The target was a DUF2023 domain-containing protein with the sequence: MATERIIPGEIRIFLNHIYEFKKGVRNMVLYTMSREHEEFAIRRLKNQKISYMIQEVGTNKINLFFGKPECMEAMRHIIIRPLNQLSAEEDFILGAMLGYDLCQQCKRYCNKKEGIKIAV

The starting antibody Fv, its residues prefixed VH or VL and numbered sequentially along each chain, was: VH: EVQLVQSGAEVKKPGASVKVSCKASGYTSTNYFFHWVRQAPGQGLEWIGYINFSGGFTTYRRKFQGRVTMTADTSTSTVYMELSSLRSEDTAVYYCAREGNPYQPTDYLDYWGQGTLVTVSS VL: DVQVTQSPSSLSASVGDRVTITCRSSQSLLYDNGKNYLSWYLHKPGKAPQLLIYEASNRASGVPDRFSGSGSGTDFTLTISSLQPEDFATYYCQQSYDDPYTFGQGTKVEIK

Predicted structure:
């Protein structure tokens, strides 16, 4: 007997991110997902005229960025290295663009510039 | 500047297949979309479909569905269009074209190949 | 499918004339991102098509100032403010709002 199909959880989260972006809740999204869903994601973003960028993470995951064109153009200059290898400045810019709490981002930035005593 | 270089003219009989290549100069991002457009003698431009360079996923105009196959070879920066079950009305110049921005779905065609004449005659 | 219809099918004009070509869509090409998905191309026999205007009104890189695009929704216009000898060609509009990305039938511009 055929059972009801279930949309993968990662696809549901991706679609909810699109919904929130379209409602204006945020101007840019970063979502890490399995590479098996890459085609679905790109086709959906293309059809809905949403700017995007993909960064491979190992062999089986992607970092999917999508949002307003201005955000994607800026990200093109930053996403030239793995996210864990960004400079303190690049990391701050990314956090600000993703709409993270400004004070927490400033504290994170200062900790990165000041160095080792905080990294435990 | 980007250049798209297409394979040479082809003469085919009805019922045969043709495969046209389109090579992009320099490095090509896997996010690019390549389109195919044709012009039959005395006719306007006709959109055939597109392919995403990395995943090879495609969208074809309904009239070509089942007869057209687009593929990509990322190692050679080349896309291909194969049209099967050729008819005399498939005689046309076939163009490849690329969107200019790999990060934004612009859906307009900044760069064009020189065209490939495909002639279908008995 | 979204259809686009050009007018006129052909015209003759002299160097220096102002030329206007229209493109009408069977549905609005204005997307919810504020952009009109309508482009204009120039095509000469034996040459590849060339992008002139994208998103209804933006001139492509390297395209002379005499070319301009206008309109929104269903009605669009390409204007050549002062026709030059090199402008004889066939002009096409294309919608890219939804697949298939259909072209207009073309407008042939002949220089007297």
């Amino acid at each position: 007997m055929a059972t009801e199909r279930i949309i993968p959880g990662e696809i549901r989260i991706f679609l909810n991110h699109i919904y929130e972006f379209k409602k204006g809740v945020r101007n840019m999204v970063l979502y890490t997902m399995s590479r098996e869903h890459e085609e679905f994601a790109i086709r959906r973003l293309k059809n809905q005229k949403i700017s995007y960028m993909i960064q491979e993470v190992g062999t089986n995951k992607i970092n999917l960025f999508f949002g307003k064109p201005e955000c994607m153009e800026a990200m093109r200059h930053i996403i030239i290295r793995p996210l864990n290898q960004l400079s303190a400045e690049e990391d701050f810019i990314l956090g600000a663009m993703l709409g993270y709490d400004l004070c927490q981002q400033c504290k994170r930035y200062c900790n990165k510039k000041e160095g080792i005593k905080i990294a435990v | 500047e980007v250049q798209l270089v297409q394979s040479g003219a082809e003469v085919k009989k009805p019922g045969a297949s043709v495969k046209v290549s389109c090579k992009a100069s320099g490095y090509t991002s896997t996010n690019y979309f390549f389109h195919w457009v044709r012009q039959a003698p005395g006719q306007g431009l006709e959109w055939i479909g597109y392919i995403n360079f990395s995943g090879g996923f495609t969208t074809y105009r309904r009239k070509f569905q089942g007869r057209v196959t687009m593929t990509a070879d990322t190692s050679t920066s080349t896309v291909y269009m194969e049209l099967s079950s050729l008819r005399s009305e498939d005689t046309a110049v076939y163009y490849c074209a690329r969107e200019g921005n790999p990060y934004q779905p612009t859906d307009y065609l900044d760069y064009w190949g020189q065209g490939t004449l495909v002639t279908v005659s008995s | 499918d979204v259809q686009v219809t050009q007018s006129p099918s052909s015209l003759s004009a002299s160097v220096g004339d102002r030329v206007t070509i229209t493109c009408r869509s069977s549905q609005s090409l204005l997307y919810d991102n504020g952009k009109n998905y309508l482009s204009w191309y120039l095509h000469k026999p034996g040459k590849a098509p060339q992008l002139l205007i994208y998103e209804a009104s933006n001139r492509a890189s390297g395209v002379p100032d005499r070319f301009s695009g206008s309109g929104s929704g269903t009605d669009f216009t390409l204007t050549i403010s002062s026709l030059q000898p090199e402008d004889f060609a066939t002009y096409y509009c294309q919608q890219s709002y939804d697949d298939p990305y259909t072209f207009g039938q073309g407008t042939k511009v002949e220089i007297k």

All structures and effects described here are unverified computational predictions rather than measurements.

## Step 1: VH 104, 105 and 107

The first step combined VH Q104E, P105D and D107W in CDR-H3. The glutamine had touched target S51 and P69, the proline had rested against K46 and K49 to S51, and the aspartate had formed salt bridges with K46 and K49. The combination was predicted to worsen binding greatly. No reliable pose emerged, though losing the acid that paired with both lysines may have contributed.

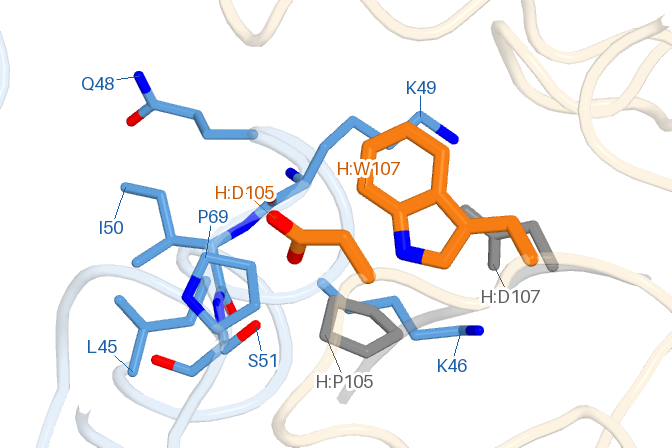
VH P105D and D107W overlaid on the earlier pose near target K46 and K49, with old side chains gray, new ones orange and target residues blue. Throughout, dashed lines are the polar contacts of just the one model drawn; the text goes by what most predictions agree on, which may be fewer bonds.

## Step 2: VH 50

VH Y50Q replaced a CDR-H2 tyrosine lying against target K46. The variant's modelled binding was weaker than that of the running best. Glutamine scarcely reached K46, which gained a hydrogen bond from VH T106 but lost its salt bridge with VH D107. Hydrogen bonds to target R43 also disappeared, suggesting that the ring helped organize this region.

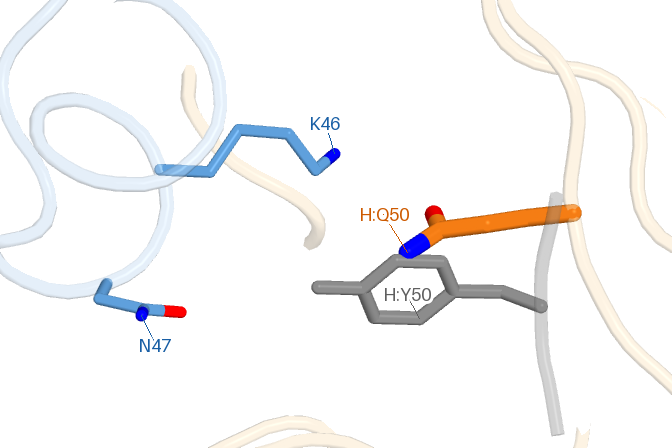
VH Y50Q beside target K46 and N47.

## Step 3: VH 102

VH P102V changed a CDR-H3 proline with no lasting target contact. It appeared to improve predicted binding and was carried forward. Valine met target R76, and the backbone hydrogen bond with target Y52 passed from VH Y103 to VH Q104. Removing proline's constraint may have let the loop settle against this strand.

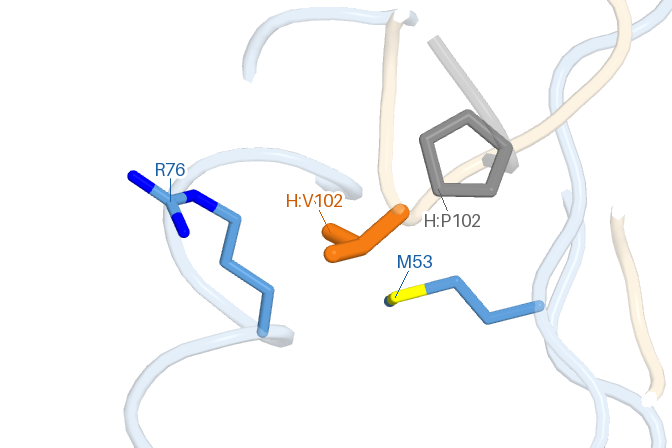
VH P102V beside target M53 and R76.

## Step 4: VH 57, 105 and 107

VH F57I in CDR-H2 accompanied VH P105W and D107Q. The phenylalanine had covered target E39, I42 and R43, the proline had touched target K46 and Y52, and the aspartate had bridged K46 and K49. The substitutions sharply reduced predicted affinity. Isoleucine and tryptophan kept their predecessors' partners, but the salt bridges and the backbone bond to target Y52 vanished. Lost charge and added bulk could both have mattered.

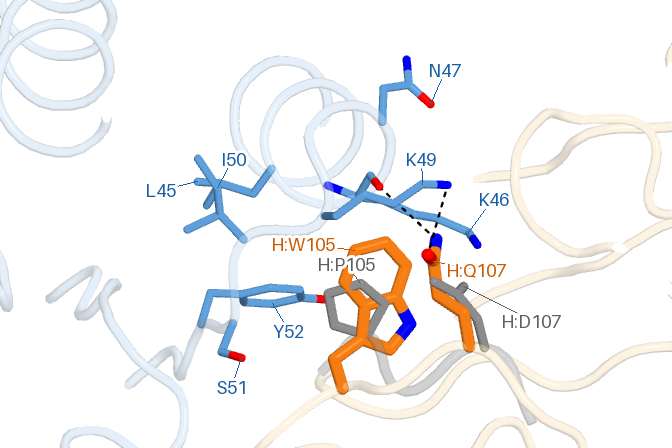
VH P105W and D107Q near target K46, K49 and Y52.

## Step 5: VH 50

VH Y50E put an acid in place of the ring against target K46. With it, the modelled association seemed to deteriorate, despite a new salt bridge to K46. Since glutamine had also fared worse, this position probably favored aromatic packing along the lysine over a smaller polar group.

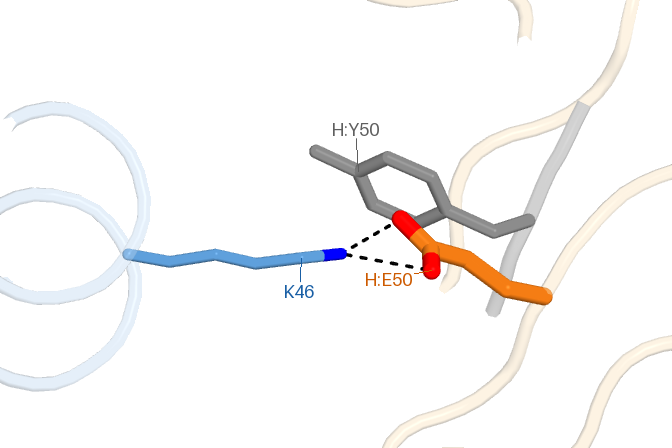
VH Y50E beside target K46.

## Step 6: VH 54

VH S54R replaced a CDR-H2 serine hydrogen-bonded to target R35 and E38. Affinity was expected to increase, and the variant became the running best. Arginine formed salt bridges with target E38 and E56 and lay against I54, gains that apparently outweighed its proximity to the positive R35.

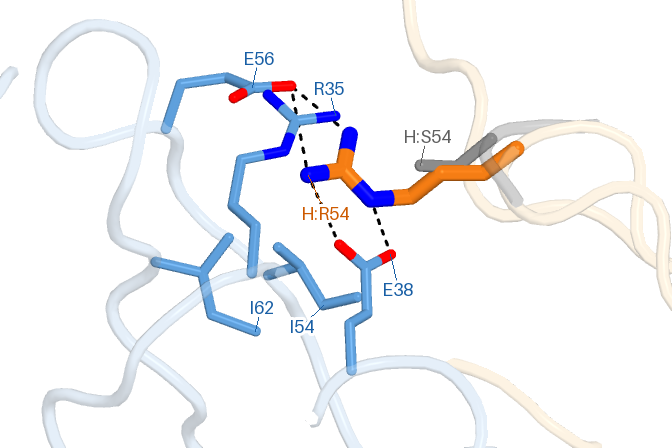
VH S54R among target R35, E38, I54 and E56.

## Step 7: VH 54, VH 103 and VL 31

This step combined VH R54S, VH Y103F and, in CDR-L1, VL Y31S. The arginine had paired with target E38 and E56, VH Y103 had touched M53, M72 and E73, and VL Y31 had contacted Q48 and K49. Together they made computed binding much worse. Both serines only grazed the target, while phenylalanine met target M53 and R76. The shortened side chains were plausible causes, although neither was isolated here.

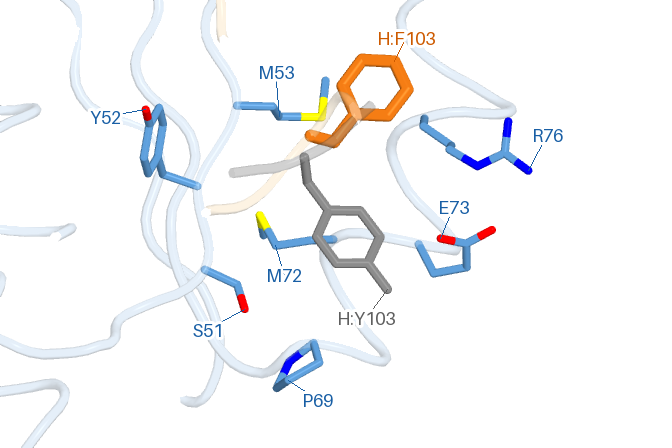
VH Y103F near target M53, E73 and R76.

## Step 8: VH 54, VH 107 and VL 31

VH R54S, VH D107S and VL Y31H altered the partners of target E38/E56, K46/K49 and Q48/K49, respectively. This variant's predicted binding was weaker than that of the running best. Histidine preserved most of the tyrosine's contacts, VH S107 hydrogen-bonded to K49, and VL Y101 to K46. These neutral bonds probably could not replace the salt bridges lost at both VH positions.

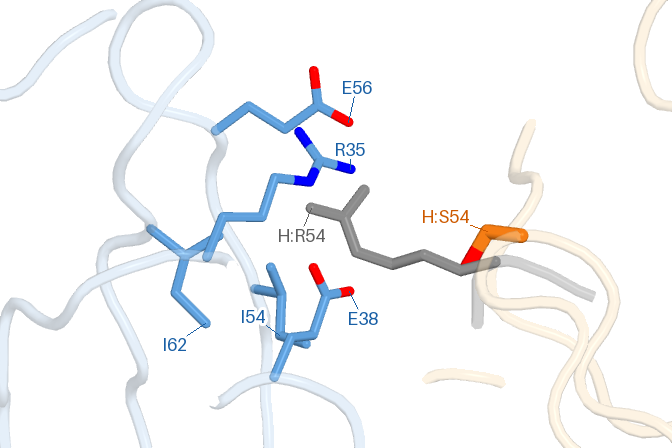
VH R54S near target E38 and E56.

## Step 9: VH 33, VH 59 and VL 32

VH F33E (CDR-H1), VH T59Y (CDR-H2) and VL D32E (CDR-L1) came together. The phenylalanine had touched target K46 and Y52, the threonine had grazed R43, and the aspartate had paired with K22. The set appeared to impair modelled binding severely. The glutamates formed salt bridges with K46 and K22, but the tyrosine found no stable partner, and VH Q104 lost its backbone bond to target Y52. As in step 5, an acid may have been a poor replacement for a ring beside K46.

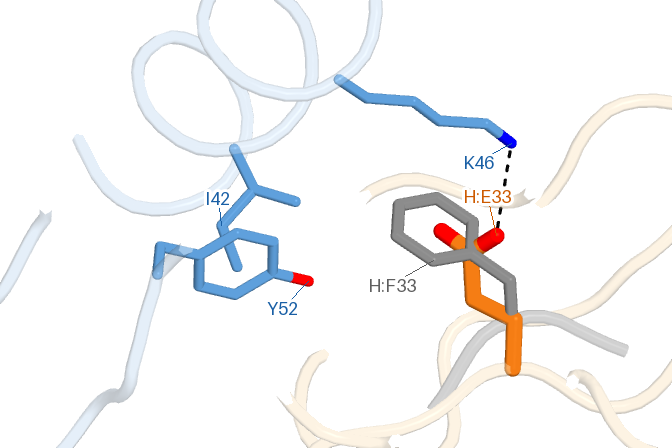
VH F33E near target I42, K46 and Y52.

## Step 10: VH 54

VH R54N exchanged the arginine spanning target E38, I54 and E56 for a short amide. The substitution reduced predicted affinity. Asparagine merely brushed E38, suggesting that, like serine, it lacked the length and charge to engage both acids.

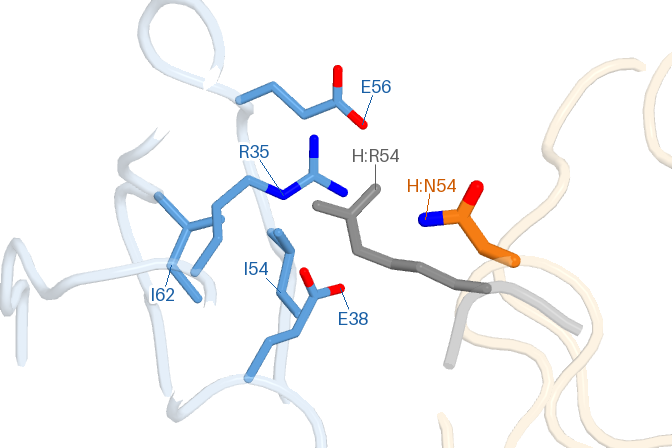
VH R54N near target E38, I54 and E56.

## Step 11: VH 104

VH Q104R changed the CDR-H3 residue whose backbone paired with target Y52. With this substitution, the computed association seemed to weaken. Arginine lay against target S51 and P69 instead, and VH F33 also lost contact with target Y52. A looser hold on that strand was the likely cost.

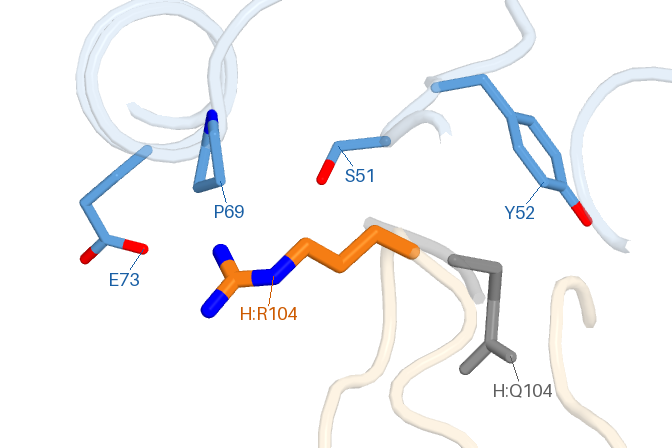
VH Q104R near target S51, Y52 and P69.

## Step 12: VH 103

VH Y103F removed the hydroxyl from a ring that touched target M53, M72 and E73 and hydrogen-bonded to E73. Affinity was expected to stay about level, and the running best was retained. Phenylalanine lost the bond but kept the packing and added target S51 and P69, so the hydroxyl seemed dispensable.

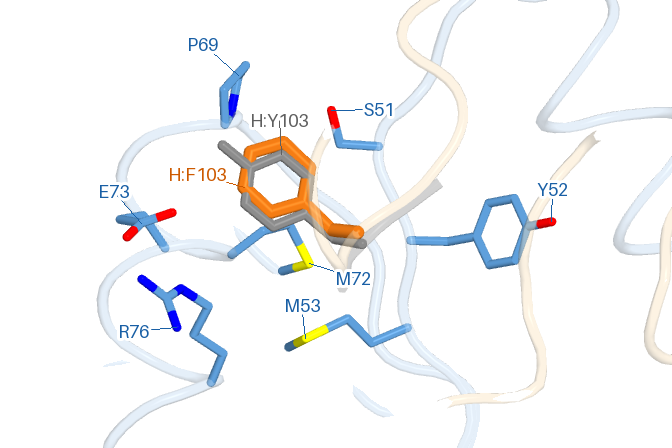
VH Y103F among target M53, P69, M72 and E73.

## Step 13: VH 54, VH 103 and VL 31

VH R54S, VH Y103W and VL Y31H changed the residues facing target E38/E56, M53/M72/E73 and Q48/K49, respectively. The combination was predicted to worsen binding greatly. Tryptophan met M53 and R76 and took over the backbone bond to target Y52 from VH Q104, while histidine kept the bond to Q48. The arginine's lost salt bridges probably explained part of the decline.

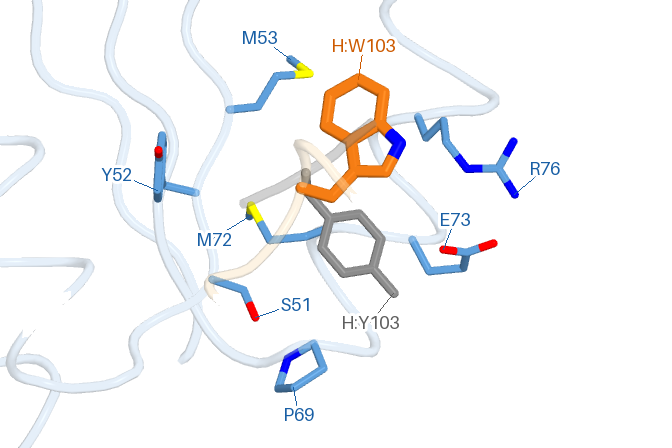
VH Y103W near target Y52, M53 and R76.

## Step 14: VH 52, 101 and 103

VH N52Y in CDR-H2 joined VH N101P and Y103W in CDR-H3. VH N52 had grazed target I42 and Y52, VH N101 had lacked a steady partner, and VH Y103 had touched M53, M72 and E73. The variant's predicted binding was stronger than that of the running best, which it replaced.

The new tyrosine lay against target I42 and Y52, hydrogen-bonding to the latter. Tryptophan touched target R76 and bonded through its backbone to S51, while VH V102 took up the backbone pairing with target Y52. Proline made no lasting contact but may have shaped the loop. No single substitution could be credited.

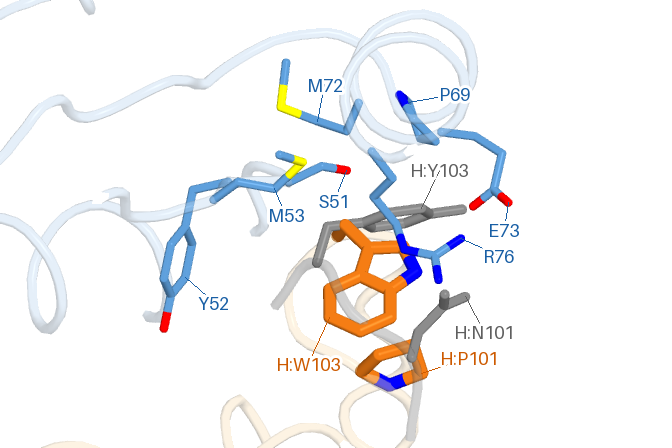
VH Y103W and N101P with target S51, Y52 and R76.

## Step 15: VH 54, VL 31 and VL 101

VH R54A and VL Y31P accompanied VL Y101I in CDR-L3. The arginine had bridged target E38 and E56, VL Y31 had held Q48 and K49, and VL Y101 had brushed K46 and K49. The set appeared to impair computed binding greatly. Alanine only grazed target R35, proline kept just K49, and isoleucine had no stable contact. VH Y50 and VH Y52 also lost contacts, suggesting a disturbance beyond the missing salt bridges.

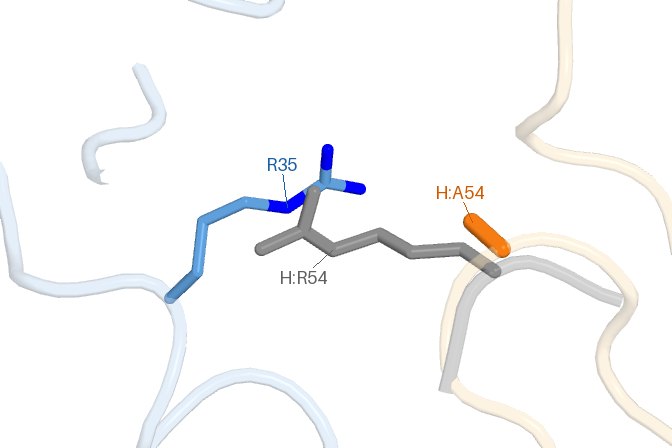
VH R54A near target R35, with the earlier binder overlaid on the new pose.

## Step 16: VH 57, VH 99 and VL 37

VH F57P, VH E99R (CDR-H3) and VL Y37F (CDR-L1) replaced a ring on target E39, I42 and R43, an acid paired with K46, and a ring on K49. The substitutions strongly reduced predicted affinity. Proline and phenylalanine retained those contacts, but arginine found no steady partner, and K46 paired with VL D99. Charge reversal beside that lysine was a plausible, unisolated cause.

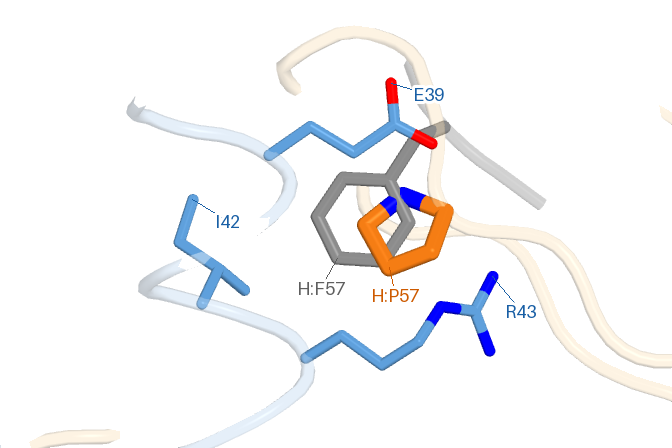
VH F57P beside target E39, I42 and R43.

## Step 17: VL 31

VL Y31H replaced the tyrosine that touched target Q48 and K49 and hydrogen-bonded to the Q48 backbone. With it, the modelled association seemed to hold, and the running best stayed unchanged. Histidine kept the bond and the K49 packing, suggesting that a smaller polar ring sufficed.

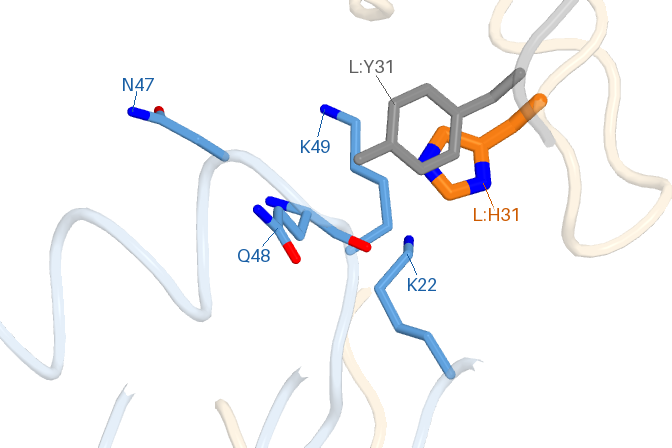
VL Y31H beside target Q48 and K49.

## The resulting design

The overall best carried VH N52Y, S54R, N101P, P102V and Y103W, and was predicted to bind far better than the start, with a confidently modelled interface. Its sequence was: VH: EVQLVQSGAEVKKPGASVKVSCKASGYTSTNYFFHWVRQAPGQGLEWIGYIYFRGGFTTYRRKFQGRVTMTADTSTSTVYMELSSLRSEDTAVYYCAREGPVWQPTDYLDYWGQGTLVTVSS VL: DVQVTQSPSSLSASVGDRVTITCRSSQSLLYDNGKNYLSWYLHKPGKAPQLLIYEASNRASGVPDRFSGSGSGTDFTLTISSLQPEDFATYYCQQSYDDPYTFGQGTKVEIK

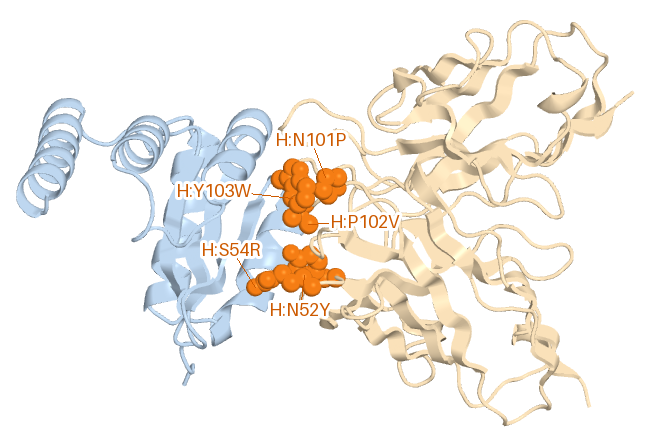
The final complex, with the target pale blue, the binder pale orange and side chains differing from the start as orange spheres.

The predictions favored complementary charges: acids at VH 99 and 107 for target K46 and K49, and a long, positive side chain at VH 54 for E38 and E56. An acid at VL 32 also paired with K22. Aromatic rings at VH 33 and 50 and VL 31 and 37 flanked K46 and K49, while those at VH 52 and 57 covered the helix around I42. CDR-H3 paired its backbone with target Y52, with valine preferred over proline at VH 102 and a ring at VH 103.

Conservative ring exchanges at VH 103 and VL 31 were tolerated. The predictions disfavored shortening VH R54, replacing VH Y50 with a smaller polar residue even for a salt bridge, and placing arginine at VH 104. They also disfavored every combination that removed an acid at VH 99 or 107, although those substitutions were never tested alone.